# Substitutions in a minibinder against acyloxyacyl hydrolase

Target, acyloxyacyl hydrolase from Gammaproteobacteria (possibly a single domain): MKSIISLLTLTFSLCISLAHADNYVSDAKVDELIANMLLKNTLGLRYGSPSSKQVVPINTKEVYIQHRLHPITGSLITPAFELSVSQLNVGEEKGYVYGFGPAMSIPIGGSNGNLHFTAHGKVHYLTRDDFGRKRYGGPVQWTYGFGIKSNLTINTFASYMWQHMSNGDVYEYNPALETHTITLGINF

Starting minibinder, 68 residues: MTEEEEGREKIAFLRRELKKVFNGIKKEQGITSDEGISQIDPAVTYDHMEALVAEFEAMAAARRAAAQ

This is the structural model for those sequences.
């Protein structure tokens, strides 16, 4: 049911885009440009769930900020810098994760250009790396992720990302963590 | 004038002036869709927007100075 609705929505959007050939930019397009370029700051909430079966329930709950930088001349890339704090829950155990690193976005289309490809890479610092049934080997981890962001209004968005965290085998244990991550956030 | 009213005026100004800029670019480059505008170099778009913001801020500052 939801897949059929999503397909019909995508098909309808493509048909509207193909039918609209005129010389004048729409108000909606201008608002999208304002949202993406003048509202440079982001405050977002992420919820992550493992992409593979785990021996215990695992989730992440994250608050982050980003600041978008000047777009890279001659490209479609808008770089950003991210700071984050998350709670990593592993079974009954919890720990906190601090993160920072670069991010980027690229416009990929959608109704009035509201879809973007996004990616980030971060250094994570775990306040604990031993959760009993899962041991991450050490406090320093590397994270990268990518996905799609959809602007919902001039200053709100939702996104999906796939993320990977691991230590690159610099510690004795490196089970890694891959998540499906859903985001809701505001730009300002 | 209130801060809220000035904010609305700023958005209206940006809408108007950005439409002029991008309508011109569409005509000059033969772009026929709003999606085509999204593929313009974002740095060019950003620079246009920052220049317009600076223009608005200068006008607003001059207006406040004249009212004193």
């Amino acid at each position: 049911m939801k897949s059929i609705i999503s397909l019909l929505t995508l098909t309808f959007s493509l048909c509207i885009s193909l039918a609209h050939a005129d010389n004048y930019v729409s108000d909606a397009k201008v608002d999208e440009l304002i949202a993406n370029m003048l509202l440079k700051n982001t405050l977002g909430l992420r919820y992550g769930s493992p992409s593979s079966k785990q021996v215990v329930p695992i989730n992440t709950k994250e608050v982050y900020i980003q600041h978008r930088l000047h777009p890279i001349t001659g490209s479609l890339i808008t770089p950003a810098f991210e700071l984050s704090v998350s709670q990593l829950n592993v079974g009954e155990e919890k720990g906190y994760v601090y993160g920072f690193g670069p991010a980027m976005s690229i416009p990929i289309g959608g109704s009035n250009g509201n879809l973007h490809f996004t990616a980030h890479g971060k250094v994570h610092y775990l306040t604990r790396d031993d959760f009993g049934r899962k041991r991450y080997g050490g406090p320093v981890q590397w994270t990268y992720g990518f996905g799609i962001k959809s602007n919902l209004t001039i200053n709100t968005f939702a996104s999906y990302m796939w993320q990977h965290m691991s230590n690159g085998d610099v510690y004795e244990y490196n089970p890694a963590l891959e998540t499906h991550t859903i985001t809701l956030g505001i730009n300002f | 004038m209130t801060e809220e009213e000035e904010g609305r005026e700023k958005i209206a100004f940006l809408r108007r002036e950005l439409k002029k800029v991008f309508n011109g670019i569409k005509k000059e480059q033969g772009i026929t869709s709003d999606e085509g505008i999204s593929q313009i170099d974002p740095a060019v778009t950003y620079d246009h927007m920052e220049a317009l913001v600076a223009e608005f801020e200068a006008m607003a500052a001059a207006r406040r100075a004249a009212a004193q």

The target site combined a hydrophobic patch (Val25, Val30, Leu33, Ile34, Met37), nearby charges (Asp27, Lys29, Asp31, Lys40) and a loop carrying His70 and Pro71. Binder helix 1 lay along the patch and its acidic residues, helix 2 met target Ser26 and Lys29, and helix 3 reached from the patch to the loop. All effects on binding were estimated from computed structures, and none was tested experimentally.

1. N23Y, in helix 1, left computed binding about level. Binder Asn23 had touched target Tyr24 and hydrogen-bonded to the Val25 backbone. The tyrosine traded these interactions for contact with the target's own Asn23, and the starting design was kept.

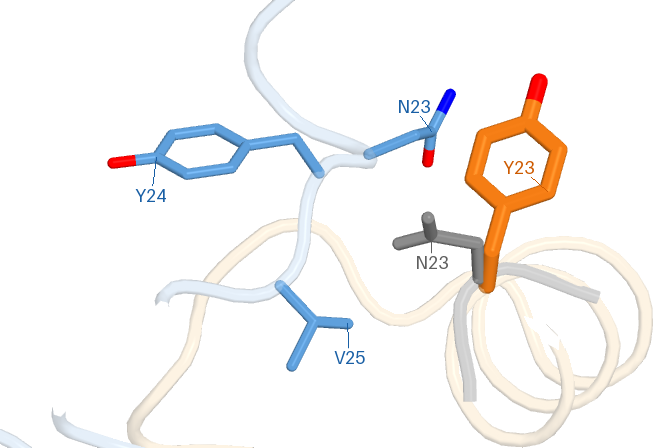
N23Y near target Asn23, Tyr24 and Val25, with the old side chain gray, the new one orange and target residues blue. Here and below, any dashes link polar atoms that lie close in one sampled model; some don't hold up in repeat predictions, and the text doesn't count them.

2. N23W also made little difference to predicted binding and was not retained. The tryptophan only grazed target Asn23. Both aromatic replacements gave up the backbone hydrogen bond, suggesting that it was dispensable.

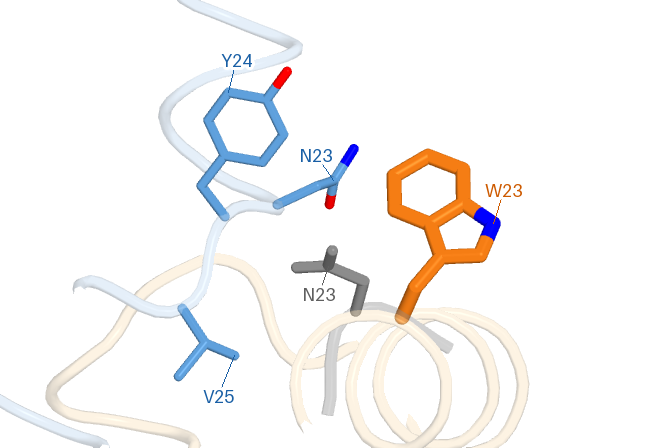
N23W beside target Asn23, Tyr24 and Val25.

3. Y46W with M49F, both in helix 3, was predicted to impair binding severely and was dropped. Binder Tyr46 had contacted target Met37, Lys40, His70 and Pro71, while binder Met49 lay against target Leu33, Ile34 and Met37. The variant could not be placed reliably, so its contacts offered no explanation.

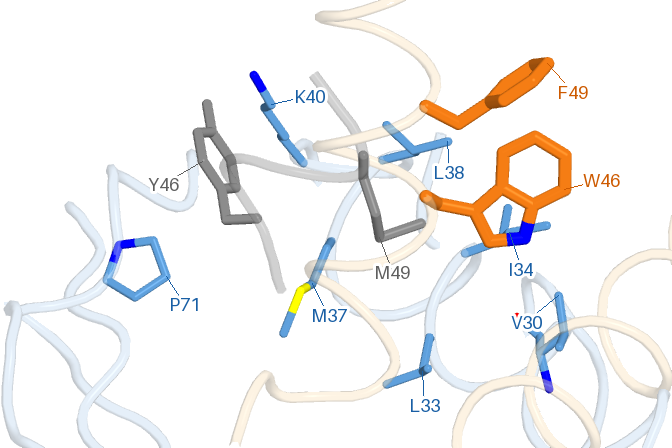
Y46W and M49F laid onto the earlier design's pose, near target Leu33, Ile34, Met37, Lys40 and Pro71.

4. With Y46W alone, computed binding went up, giving the best design so far. The tryptophan lost the tyrosine's hydrogen bond to target Lys40 and its Met37 contact, but still lay against Lys40, His70 and Pro71 and added Leu69. Its broader ring probably covered this loop better. The result implicated Phe49 in the preceding loss, at least alongside binder Trp46.

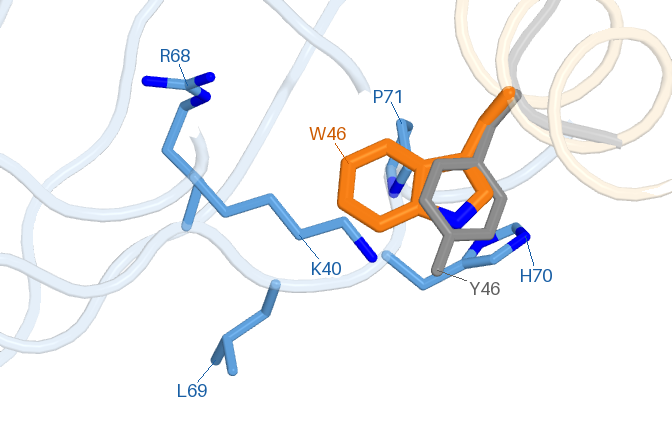
Y46W near target Lys40, Leu69, His70 and Pro71, with the old binder laid onto the new pose.

5. I37V in helix 2 and T45I in helix 3 together lowered computed binding and were set aside. Binder Ile37 had rested on target Lys29, whereas the shorter valine only brushed Lys29 and Leu33. Binder position 45 exchanged a marginal contact with target Leu33 for packing against Met37. The pair did not reveal which change was responsible.

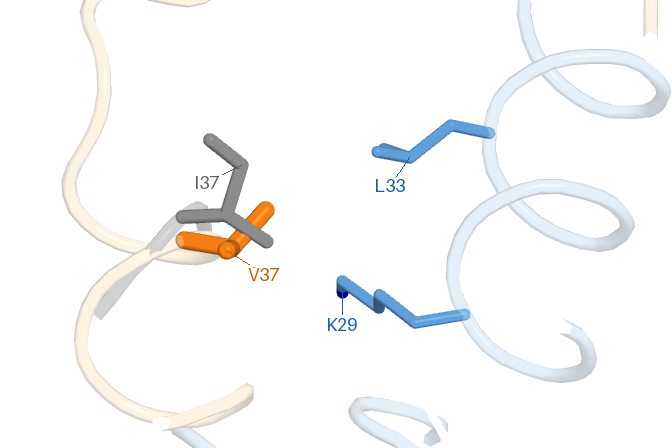
I37V near target Lys29 and Leu33, with the old binder laid onto the new pose.

6. T45I by itself was predicted to impair binding, leaving the Y46W variant in place. The threonine had just reached target Leu33, and the isoleucine made no stable target contact. This substitution could therefore account for the previous decline, although so small a contact change hardly explained it.

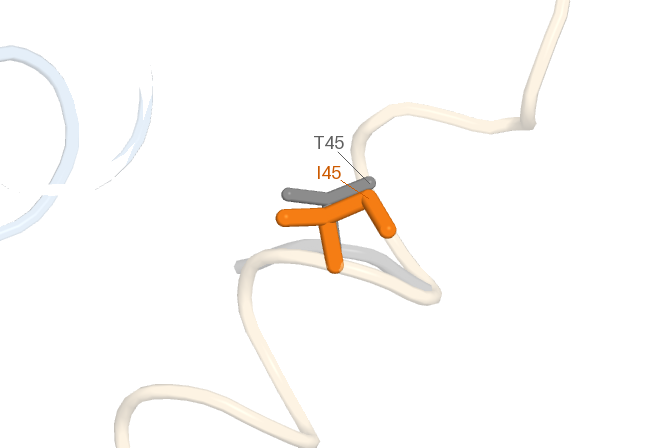
T45I with the old binder laid onto the new pose and no target residue close enough to draw.

7. F22V in helix 1, combined with I37V, raised computed binding greatly, and both were carried forward. Binder Phe22 had contacted target Leu33; the valine met Val25 instead. Binder Val37 kept the contact with target Lys29, and binder Ala43 gained one with target Pro71. Smaller side chains may have let the helices settle better, but neither substitution was tested alone.

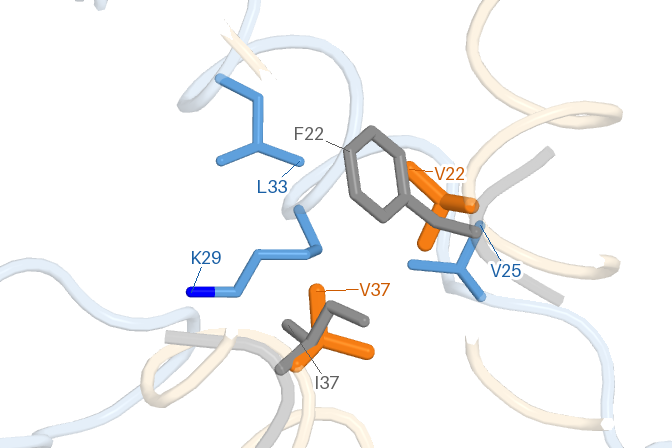
F22V and I37V with target Val25, Lys29 and Leu33.

8. L14T and V22L, both in helix 1, left predicted binding essentially unchanged and were not adopted. Binder position 14 moved its contact from target Ile34 to Leu38, while binder Leu22 reached target Leu33 as well as Val25. The added hydrophobic contact brought no net benefit in this pair.

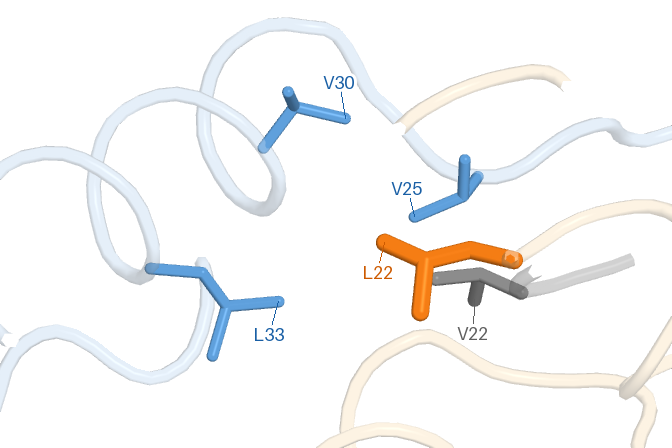
V22L with target Val25, Val30 and Leu33.

9. W46L sent computed binding sharply down, so the tryptophan stayed. The leucine still touched target Met37, His70 and Pro71 but no longer reached Lys40 or Leu69, and binder Asp47 lost its hydrogen bond to target His70. Spanning this part of the site appeared to require a large ring.

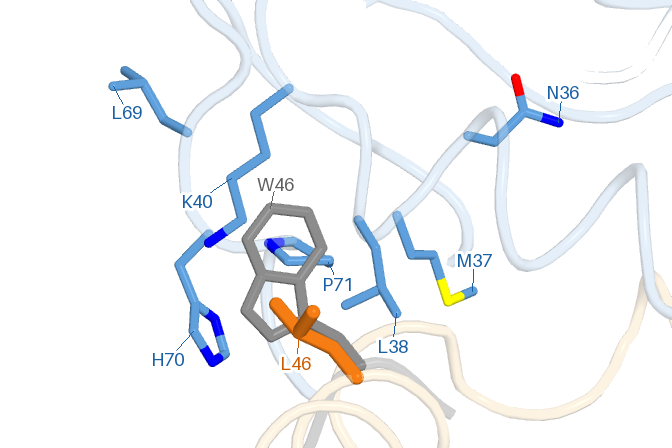
W46L with target Met37, Lys40, Leu69, His70 and Pro71.

10. T45I with M49Y was predicted to improve binding, and this variant became the best design so far. Binder Tyr49 lay against target Ile34 and Met37, as the methionine had, while position 45 had no persistent target contact before or after. The ring may have covered that hydrophobic surface better. However, M49Y was not isolated, and the earlier result with Phe49, in another background, argued against a general benefit from aromatic residues there.

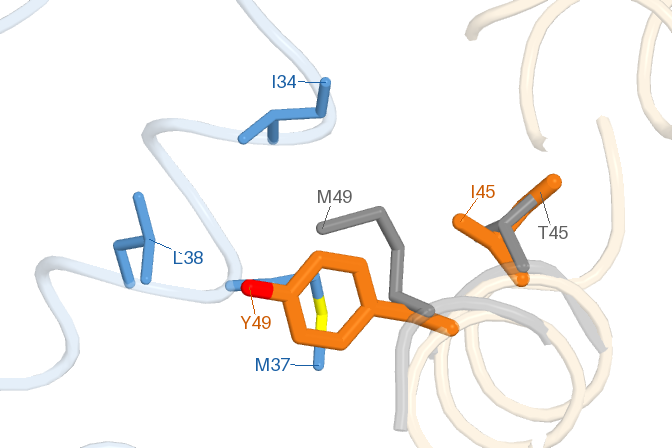
M49Y and T45I with target Ile34, Met37 and Leu38.

11. With E35L, in helix 2, computed binding fell steeply, and the variant was discarded. The glutamate had skimmed target Gly110, Asn112 and Gly113, whereas the leucine settled against Gly109. On helix 1, binder Arg15 and Lys19 lost their salt bridges to target Asp31 and Asp27, respectively. The new nonpolar contact may have drawn the binder away from these charge pairs.

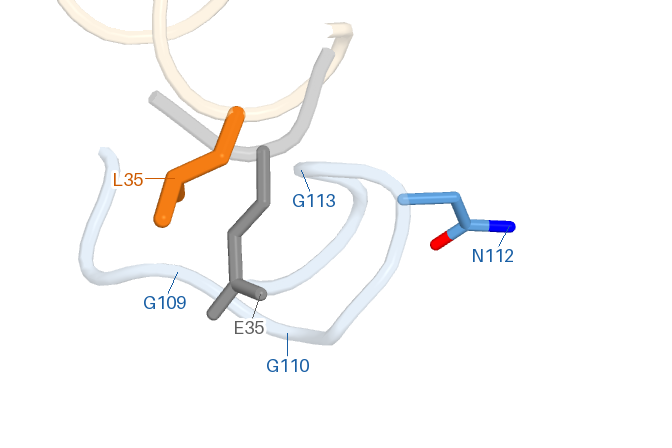
E35L with target Gly109, Gly110, Asn112 and Gly113.

12. R15H in helix 1 and P42V in helix 3 were predicted to impair binding strongly, and neither was kept. The histidine, shorter than arginine and mostly uncharged, touched target Ile34 and Leu38 but formed no salt bridge with Asp31. The valine preserved the proline's contact with target Pro71 but lost Leu76. The whole binder also shifted, and the cost could not be assigned to either substitution.

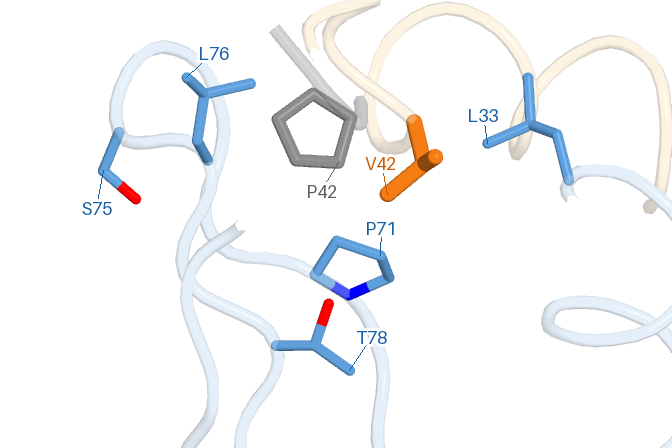
P42V with target Leu33, Pro71, Ser75, Leu76 and Thr78.

13. L18F in helix 1, paired with D34L in helix 2, caused a large drop in computed binding and was rejected. Binder Leu18 had rested on target Val30, and binder Asp34 had hydrogen-bonded to target Ser26 beside Lys29. A leucine side chain cannot make such bonds, and phenylalanine may have crowded the patch, but no dependable model of the complex emerged to support either idea.

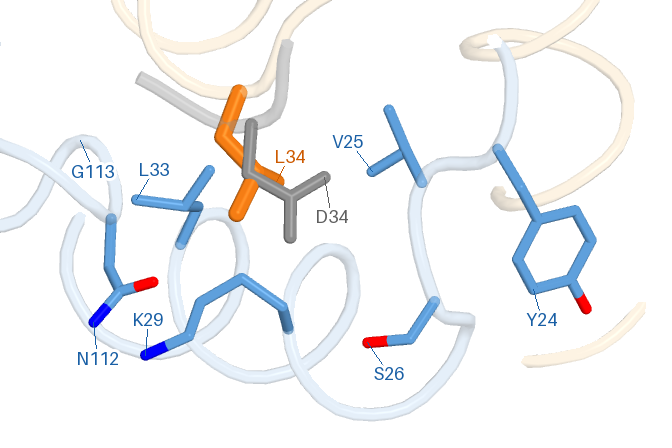
D34L with target Tyr24, Val25, Ser26 and Lys29.

14. After K26Y in helix 1 and D47S in helix 3, computed binding went down, so neither was retained. Binder Lys26 had hydrogen-bonded to the backbone of target Asn23 and Tyr24, which the tyrosine merely lay against. The serine lost the aspartate's hydrogen bond to target His70, and binder Ser38 lost its bond to target Lys29. Any of these polar losses could have contributed.

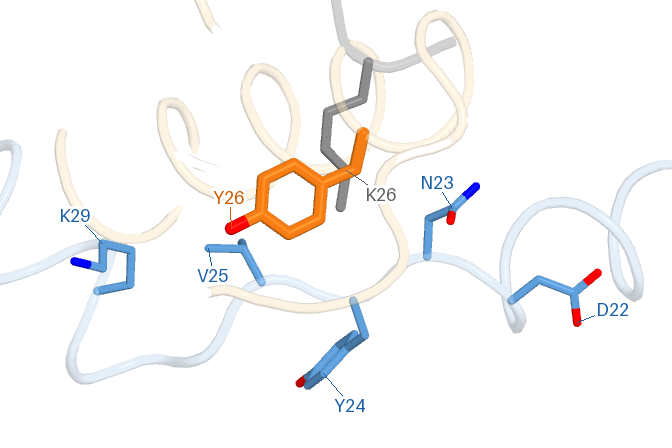
K26Y with target Asn23, Tyr24 and Val25.

15. E35L with D47E was predicted to impair binding greatly, leaving the best design so far unchanged. The leucine again met target Gly109, and the helix 1 salt bridges again disappeared. The longer glutamate did not maintain the hydrogen bond to target His70. Because E35L alone had caused a large loss, the cost of D47E remained unclear.

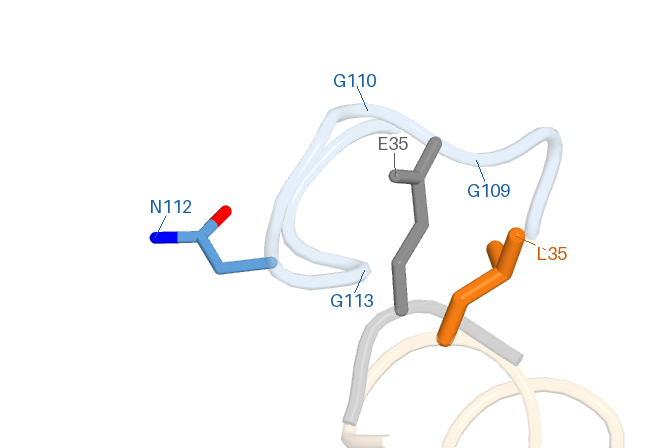
E35L beside target Gly109, Gly110, Asn112 and Gly113.

16. I11R, in helix 1, had no appreciable effect on computed binding and was not carried forward. The isoleucine had scarcely reached target Leu38, and the arginine found no lasting partner, consistent with a position at the edge of the interface.

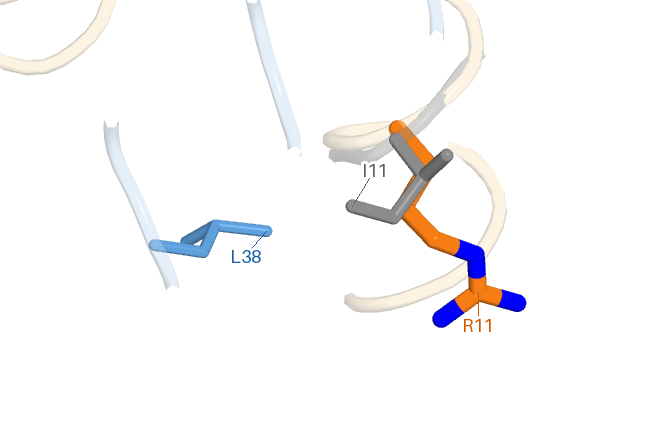
I11R near target Leu38.

The best design overall was variant 10, which carried F22V, I37V, T45I, Y46W and M49Y. It was predicted to bind far better than the start, with a confidently modeled interface.

Final sequence: MTEEEEGREKIAFLRRELKKVVNGIKKEQGITSDEGVSQIDPAVIWDHYEALVAEFEAMAAARRAAAQ

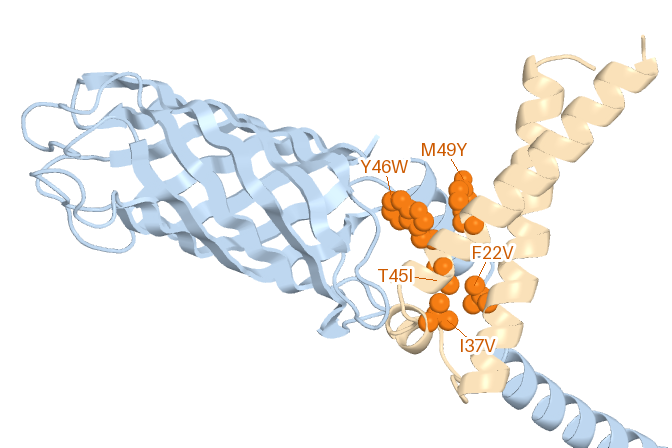
The final complex, with the target pale blue, the binder pale orange and side chains that differ from the start as orange spheres.

Against this target, the predictions favored a large aromatic residue at binder position 46, where tryptophan spanned target Met37, Lys40 and the Leu69–Pro71 loop and outperformed tyrosine and leucine. Binder Leu18 and Tyr49 covered target Val30, Ile34 and Met37, although Tyr49 was favored only as tested with Ile45. Compact valines at binder positions 22 and 37, facing target Val25 and Lys29, were likewise favored as a pair.

Around this core, the preferred models retained polar partners: binder Arg15 and Lys19 for target Asp31 and Asp27, binder Lys26 for the target backbone, and binder Asp34 and Asp47 for target Ser26 and His70. Binder positions 11 and 23 tolerated the replacements tried. The predictions disfavored leucine at binder positions 35 and 46, T45I alone, Phe49 in the background tested, and combinations that removed the salt bridges or these hydrogen bonds.